Student: The target is a MerR family transcriptional regulator from Alphaproteobacteria, possibly a single domain of it. The site is a mostly helical surface rich in leucine and arginine.

Target sequence: MIAWQDFLVRARLDAGVLEAWIEAGWLAPQAELGGRGFSEPDLARACLIRDLREDLGVNDEGIPVVLGLLDQVHGLRLALQRLAALLRTLPEPVRRDAIAALREGRAFPGGTS

The starting 83-residue minibinder: SEKRKKTKKFAKKQLDGYKEAIDEFIDIYKEWIDDIENSDDGESEDSKKDVKFLKSLIKMVKKEFEETKKEIREAFDISFDDN

The predicted pose of the binder on its target:
Amino acid sequence: MIAWQDFLVRARLDAGVLEAWIEAGWLAPQAELGGRGFSEPDLARACLIRDLREDLGVNDEGIPVVLGLLDQVHGLRLALQRLAALLRTLPEPVRRDAIAALREGRAFPGGTS
Amino acid sequence: SEKRKKTKKFAKKQLDGYKEAIDEFIDIYKEWIDDIENSDDGESEDSKKDVKFLKSLIKMVKKEFEETKKEIREAFDISFDDN
């Protein structure tokens, strides 16, 4: 975990900017260190926000939109890669049953009735 | 316009990674179609239904990618101050 002061130095942020970004929901401190700790992915996210604002010129209204889309794209990419790996391992009879079941019940089955 | 050009390049890089994952799914579906059509029961009605369904999934995935690409381009366009 990265402590608050170390995070400020490494992300090249002042405390007021970091507090504003947390208040805006652009970053979320980890529960460890009394909610004042950050992970290495948090540092990468802070640097990304800085680059979006300064290098690419994204305005403050655009930051949460861009971050949300990038999170969605990244999450979908990872989920698709994992599912593709699983699908390539299916024995042929299981695969045929799964295809038929999906075709017949295209909508997601309800969890409750 | 220099920032806009950098932004389009950045957005394209992110979309390229997503496209690669989508193309792997499309390749899997195409392999499955080939396997079904070459199987002993490939001309059965159930096999034809499964092939038609897989082809519709390929079409849907391609459509969803084009819509995602459009949404990202639009989000970047409205996120800049024009000076």
């Amino acid at each position: 975990m990265i402590a608050w002061q170390d995070f400020l130095v490494r992300a090249r942020l002042d405390a007021g900017v970091l507090e504003a970004w947390i208040e805006a929901g652009w970053l979320a401190p980890q529960a460890e260190l009394g909610g004042r700790g950050f992970s290495e992915p948090d540092l990468a996210r802070a640097c990304l926000i800085r680059d979006l604002r300064e290098d690419l010129g994204v305005n403050d209204e655009g930051i949460p939109v861009v971050l949300g889309l990038l999170d969605q794209v990244h999450g979908l990419r990872l989920a698709l890669q994992r599912l593709a790996a699983l699908l390539r391992t299916l024995p042929e009879p299981v695969r045929r049953d799964a295809i038929a079941a999906l075709r017949e019940g295209r909508a997601f089955p309800g969890g409750t009735s | 316009s220099e920032k806009r050009k950098k932004t389009k390049k950045f957005a394209k890089k992110q979309l390229d990674g997503y496209k690669e994952a989508i193309d792997e799914f499309i390749d899997i579906y195409k392999e499955w179609i080939d396997d079904i059509e070459n199987s002993d029961d490939g001309e059965s009605e159930d096999s034809k239904k499964d092939v038609k369904f897989l082809k519709s999934l390929i079409k849907m995935v391609k459509k969803e990618f084009e819509e995602t690409k459009k949404e990202i381009r639009e989000a970047f366009d409205i996120s800049f101050d024009d000076n």

How are its variants judged?

Tutor: Every structure and binding outcome here comes from computation, not experiment. Each round makes substitutions in the best design so far, and they carry forward only if predicted binding improves.

Student: Is changing the binder's tyrosine 18 to methionine an upgrade?

Tutor: No, it's predicted to be a sideways move. On the binder's first helix, Tyr18 lies against the target's Val73, Leu76 and Leu80. Methionine keeps only Leu76, so the ring's wider coverage seems dispensable.

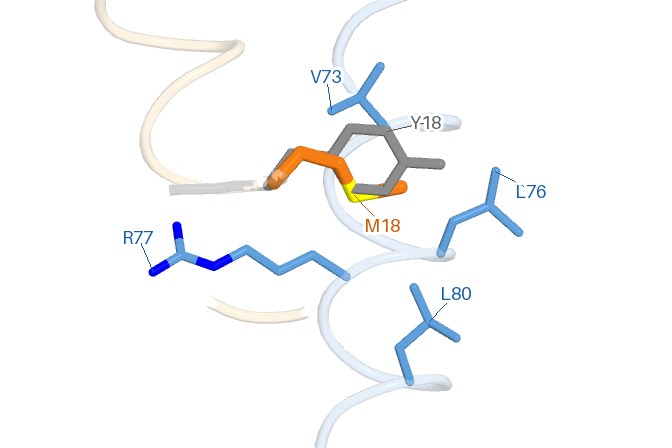
Tyrosine 18 (gray) to methionine (orange), with target Val73, Leu76, Arg77 and Leu80 (blue). Only one of the repeated predictions is pictured each time, with dashes for its possible hydrogen bonds; the text goes by what most predictions agree on, which may be fewer bonds.

Student: True or false: tyrosine 18 to phenylalanine leaves binding about equal?

Tutor: True, in the predictions. Phenylalanine keeps tyrosine's partners and adds target Arg77, suggesting that the hydroxyl contributes little on this greasy patch.

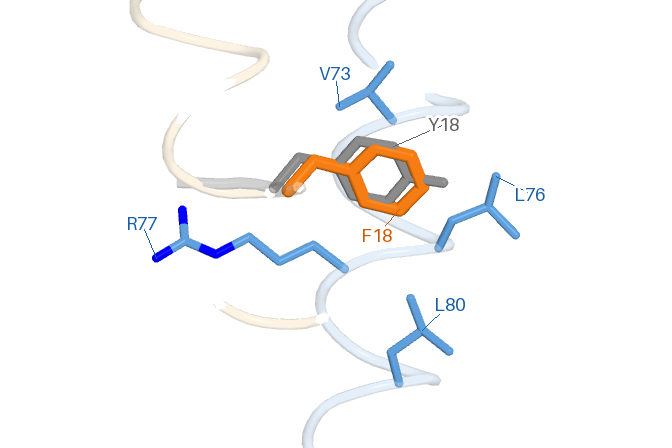
Tyrosine 18 to phenylalanine, with target Val73, Leu76, Arg77 and Leu80.

Student: What is the consequence of glycine 17 to isoleucine plus isoleucine 28 to arginine?

Tutor: Reduced predicted binding, with no reliable placement of the binder. Beforehand, in the first helix, Gly17 grazes target Arg77 and Ile28 rests on target Ala84 and Arg88. Added bulk at 17 or a positive charge beside Arg88 could be responsible.

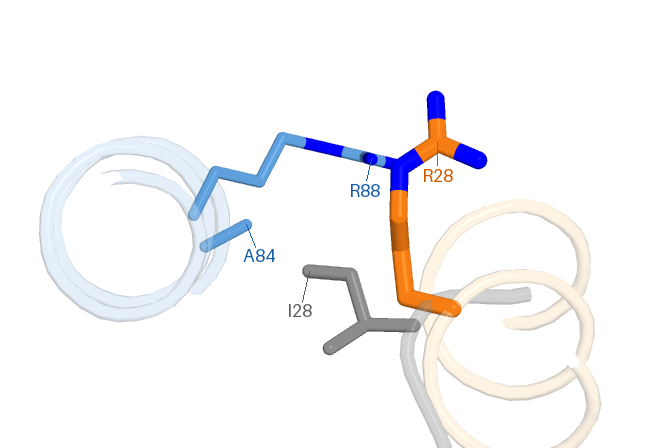
Isoleucine 28 to arginine, overlaid beside target Ala84 and Arg88.

Student: What affinity change is expected from glutamate 24 to leucine with glutamate 31 to aspartate?

Tutor: None to speak of. Position 24, on the first helix, trades its salt bridge to target Arg88 for contact with Gln81 and still touches Ala84. The binder's Asp31 preserves the other bridge to Arg88, which may soften the loss.

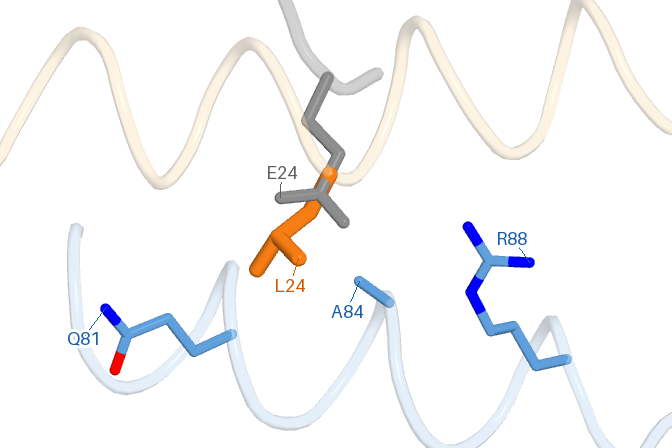
Glutamate 24 to leucine, with target Gln81, Ala84 and Arg88.

Student: Could lysine 3 to tyrosine boost binding?

Tutor: No, predicted binding stays level. Near the start of the first helix, Lys3 leans on target Leu56. The ring also reaches neighbouring Gly57, without evident benefit.

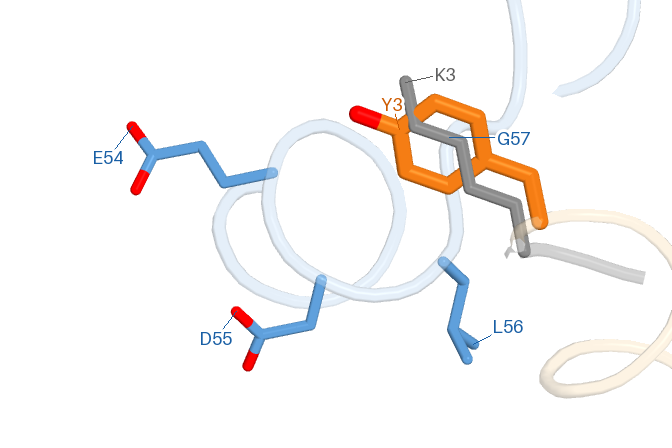
Lysine 3 to tyrosine, with target Asp55, Leu56 and Gly57.

Student: Could phenylalanine 53 to leucine give a tighter hold?

Tutor: No, the modelled hold stays similar. From the binder's second helix, either side chain meets target Leu102 and Arg103, so a smaller hydrophobic residue appears sufficient.

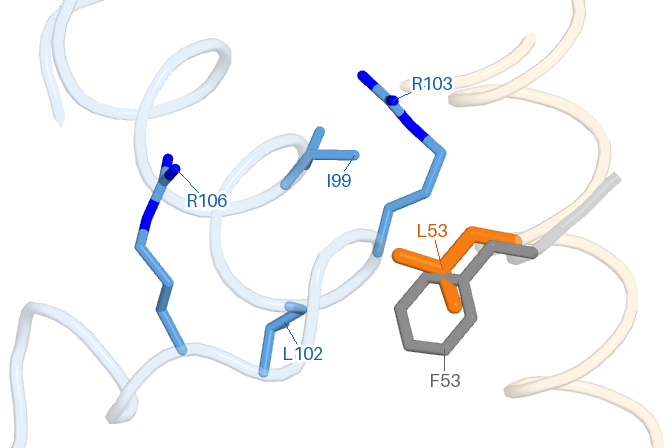
Phenylalanine 53 to leucine, with target Ile99, Leu102 and Arg103.

Student: Is isoleucine 22 to methionine an upgrade?

Tutor: Yes, a predicted upgrade, and it becomes the best design so far. Both residues only brush target Leu80, but the binder's Phe10 now meets target Leu52, and its Trp32 meets target Leu90. Flexible methionine may let the first helix settle differently, although its own contacts don't explain the gain.

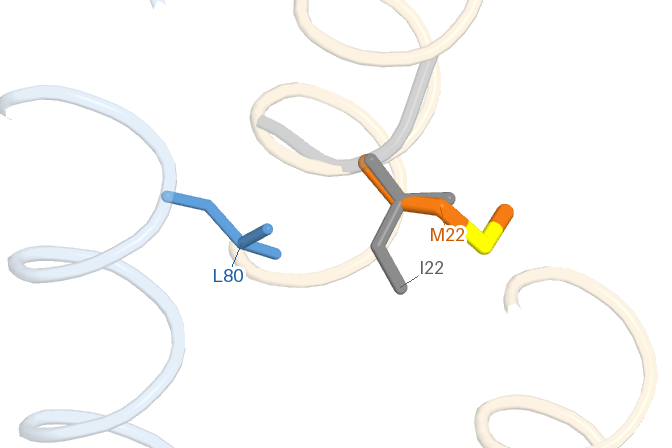
Isoleucine 22 to methionine, with target Leu80.

Student: True or false: tyrosine 29 to asparagine binds about as well as the best design so far?

Tutor: True, as computed. Tyr29, in the first helix, hardly reaches target Leu87, and asparagine makes no lasting contact, so there is probably little to lose.

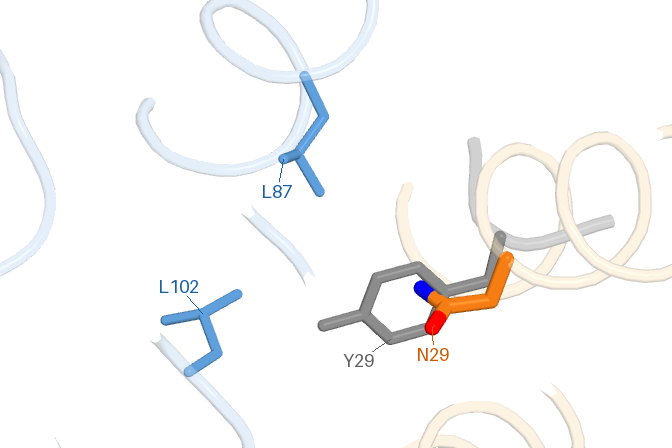
Tyrosine 29 to asparagine, with target Leu87 and Leu102.

Student: Summarise the effect of glutamine 14 to isoleucine with phenylalanine 53 to aspartate.

Tutor: Greatly reduced predicted binding, and no trustworthy complex. Before the change, Gln14 touches target Leu70, while Phe53 covers target Leu102 and Arg103. Since leucine serves at 53, a short, charged aspartate may sacrifice useful hydrophobic packing, but this round cannot separate the substitutions.

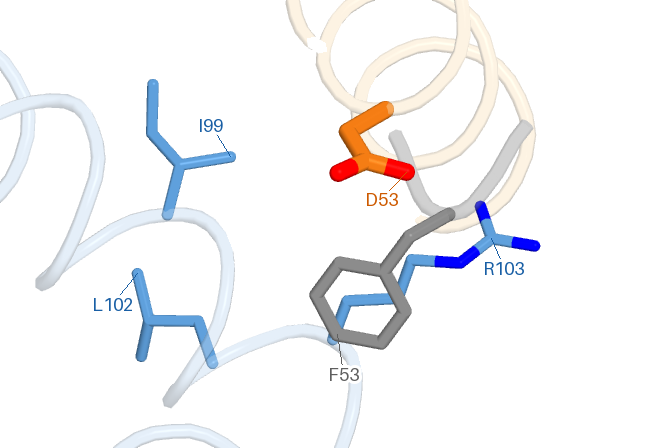
Phenylalanine 53 to aspartate, with target Ile99, Leu102 and Arg103.

Student: What is the expected affinity change for phenylalanine 76 to valine?

Tutor: A decrease, with the binder's position left uncertain. Late in the second helix, Phe76 spans target Leu52 and Val66. Valine is also hydrophobic, but probably too short to fill that space.

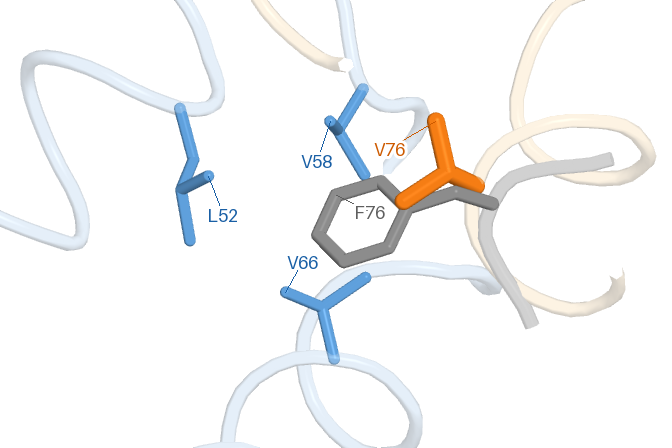
Phenylalanine 76 to valine, with target Leu52, Val58 and Val66.

Student: Could isoleucine 72 to tyrosine strengthen binding?

Tutor: No, it is predicted to weaken it. This second-helix position shifts from target Leu69 to Leu70 while keeping Val73. The binder's Gln14 loses target Leu70 and its Phe10 loses target Leu52, so the large ring may disturb nearby packing.

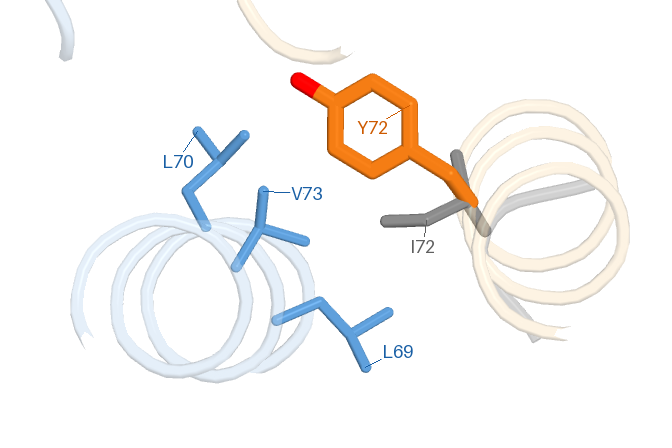
Isoleucine 72 to tyrosine, with target Leu69, Leu70 and Val73.

Student: Could lysine 3 to leucine tighten the hold?

Tutor: No, the predicted hold is looser. In the best design so far, Lys3 only skims target Leu56 and Gly57, whereas leucine sits against Leu56. The contacts don't explain the decline, especially as tyrosine is tolerated here.

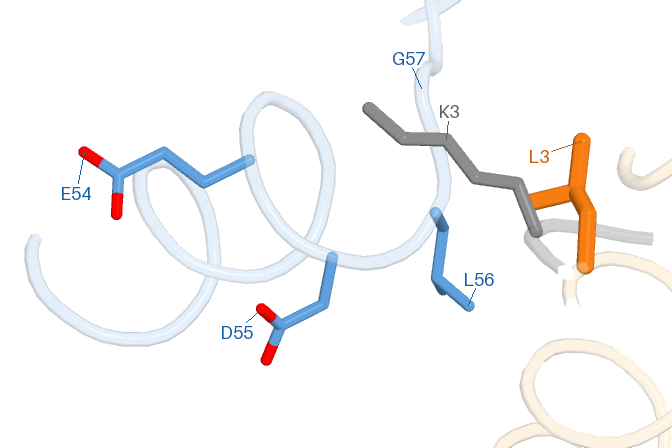
Lysine 3 to leucine, with target Asp55, Leu56 and Gly57.

Student: Is isoleucine 28 to tryptophan an upgrade?

Tutor: No, it's a large predicted downgrade, with no convincing bound arrangement. Ile28 fits against target Ala84, Leu87 and Arg88. Tryptophan is plausibly too bulky where these helices meet.

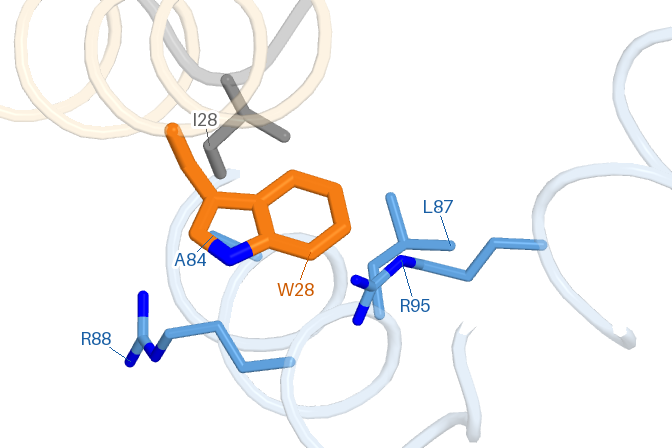
Isoleucine 28 to tryptophan, with target Ala84, Leu87, Arg88 and Arg95.

Student: True or false: glutamine 14 to isoleucine alone leaves binding about equal?

Tutor: False; it is predicted to bind worse, and its placement is unreliable. Gln14 reaches from the first helix to target Leu70, and branched isoleucine may fit poorly despite being greasier. The drop is smaller than when it is paired with aspartate at 53, suggesting that the aspartate does additional harm.

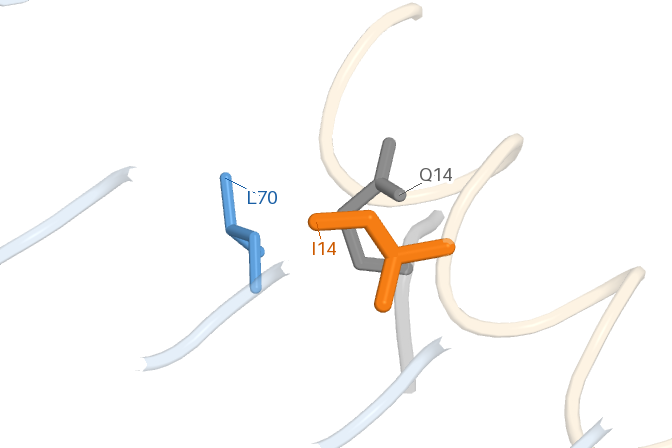
Glutamine 14 to isoleucine, with target Leu70.

Student: Sum up what phenylalanine 80 to glutamine does.

Tutor: It greatly enhances predicted binding and joins Met22 in the best design so far. Phe80, in the binder's tail, has no stable target contact by this stage. Glutamine hydrogen-bonds to the backbone of target Leu56 and lies against Val58, so its amide may anchor the tail in a way the ring cannot. Elsewhere, the binder's Tyr29, Glu71 and Phe76 gain contact with target Leu87, Leu69 and Leu56, respectively.

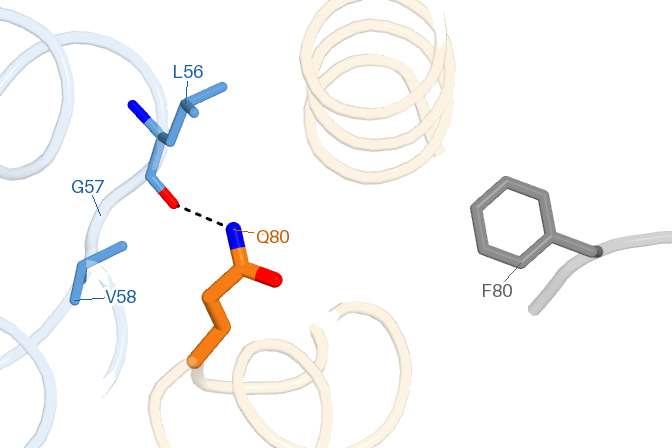
Phenylalanine 80 to glutamine, overlaid beside target Leu56, Gly57 and Val58.

Student: What affinity change is expected for glutamate 71 to valine?

Tutor: A large decrease. Glu71 extends from the second helix to target Leu69, probably using the carbon portion of its side chain. The shorter valine loses that contact, and the binder's Phe10, Ala21 and Tyr29 also lose some packing, suggesting a wider shift.

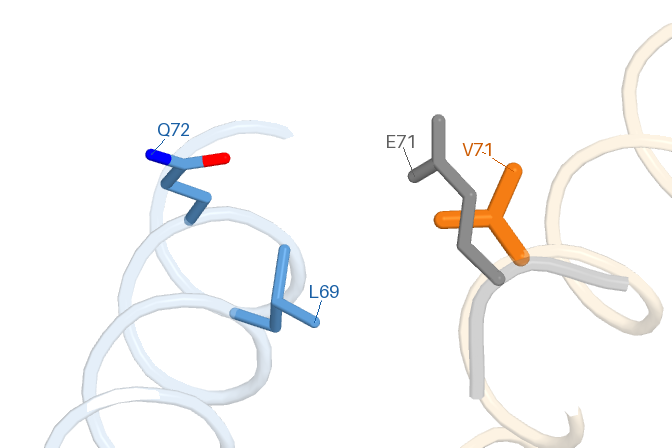
Glutamate 71 to valine, with target Leu69 and Gln72.

Student: Could phenylalanine 25 to valine with isoleucine 72 to leucine boost binding?

Tutor: Yes, predicted binding improves, and both carry forward. On the first helix, Val25 keeps target Leu80 and Leu83 and exchanges Leu87 for Ala84. On the second, Leu72 keeps target Leu69 and adds Leu70. A better hydrophobic fit is plausible, but neither substitution can be credited alone.

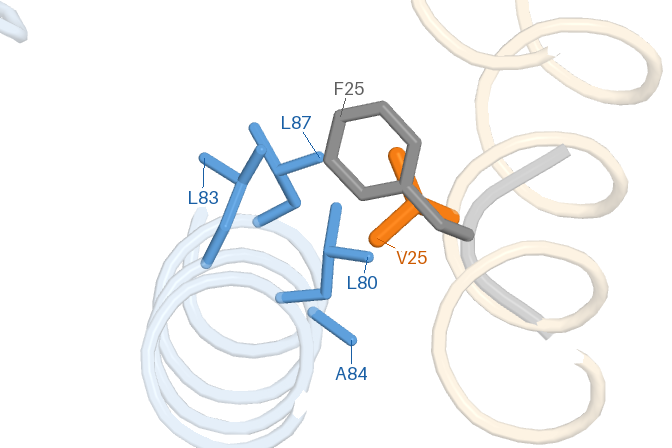
Phenylalanine 25 to valine, with target Leu80, Leu83, Ala84 and Leu87.

Student: Could aspartate 50 to phenylalanine with glutamine 80 to histidine give a tighter hold?

Tutor: No, the modelled hold is far looser, and no dependable complex emerges. Asp50, on the second helix, forms salt bridges with target Arg96 and Arg103, which phenylalanine cannot do. Histidine may also forfeit the tail's hydrogen bond to target Leu56. Either loss could matter.

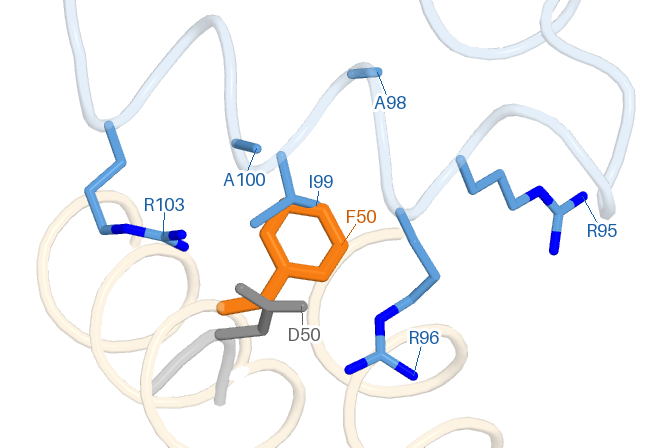
Aspartate 50 to phenylalanine, overlaid beside target Arg96, Ile99 and Arg103.

Student: Is alanine 21 to threonine with methionine 22 to phenylalanine an upgrade?

Tutor: No, it's a steep predicted downgrade that leaves the binding geometry unresolved. The small Ala21 nestles against target Arg77 and Leu80, with the binder's Met22 just brushing that leucine. Enlarging either could crowd the first helix, though their separate effects are unknown.

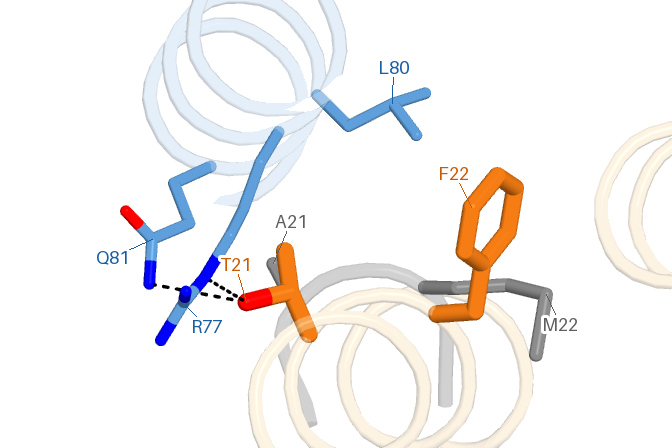
Alanine 21 to threonine and methionine 22 to phenylalanine, with target Arg77, Leu80 and Gln81.

Student: Which design is best overall?

Tutor: The one combining isoleucine 22 to methionine, phenylalanine 25 to valine, isoleucine 72 to leucine and phenylalanine 80 to glutamine. It is predicted to bind far better than the start, with a confidently modelled interface.

Its sequence: SEKRKKTKKFAKKQLDGYKEAMDEVIDIYKEWIDDIENSDDGESEDSKKDVKFLKSLIKMVKKEFEETKKELREAFDISQDDN

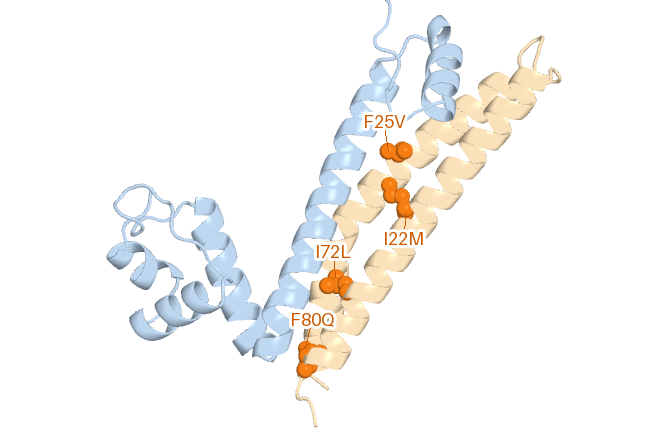
The final complex, with the target pale blue, the binder pale orange and side chains that differ from the start as orange spheres.

Student: So what does this target want from a binder?

Tutor: The predictions favor a long hydrophobic face with carefully sized side chains. At one end, the binder's aromatic Phe10 and Phe76 cover the patch around target Leu52 and Leu56. In the middle, its compact Ala21, Val25 and Ile28 follow the target helix from Arg77 to Arg88, with Met22 at the margin. Leu72, favored together with Val25, meets target Leu69 and Leu70. Farther along, the binder's Trp32 and Phe53 reach target Ile99 and Leu102, respectively.

They also favor well-placed polar residues: Gln80 for the backbone of target Leu56, and long, unbranched Gln14 and Glu71 beside target Leu70 and Leu69. The binder's acidic Glu24, Asp35, Asp41 and Asp50 pair with the target's arginines, though the bridge from 24 appears replaceable.

Binder position 18 tolerates methionine or phenylalanine, and 53 tolerates leucine. The predictions argue against tryptophan at 28, tyrosine at 72, valine at 71 or 76, isoleucine at 14, leucine at 3 and probably aspartate at 53. With less certainty, because the substitutions come in pairs, they also discourage enlarging 17 or 21 and removing the acid at 50.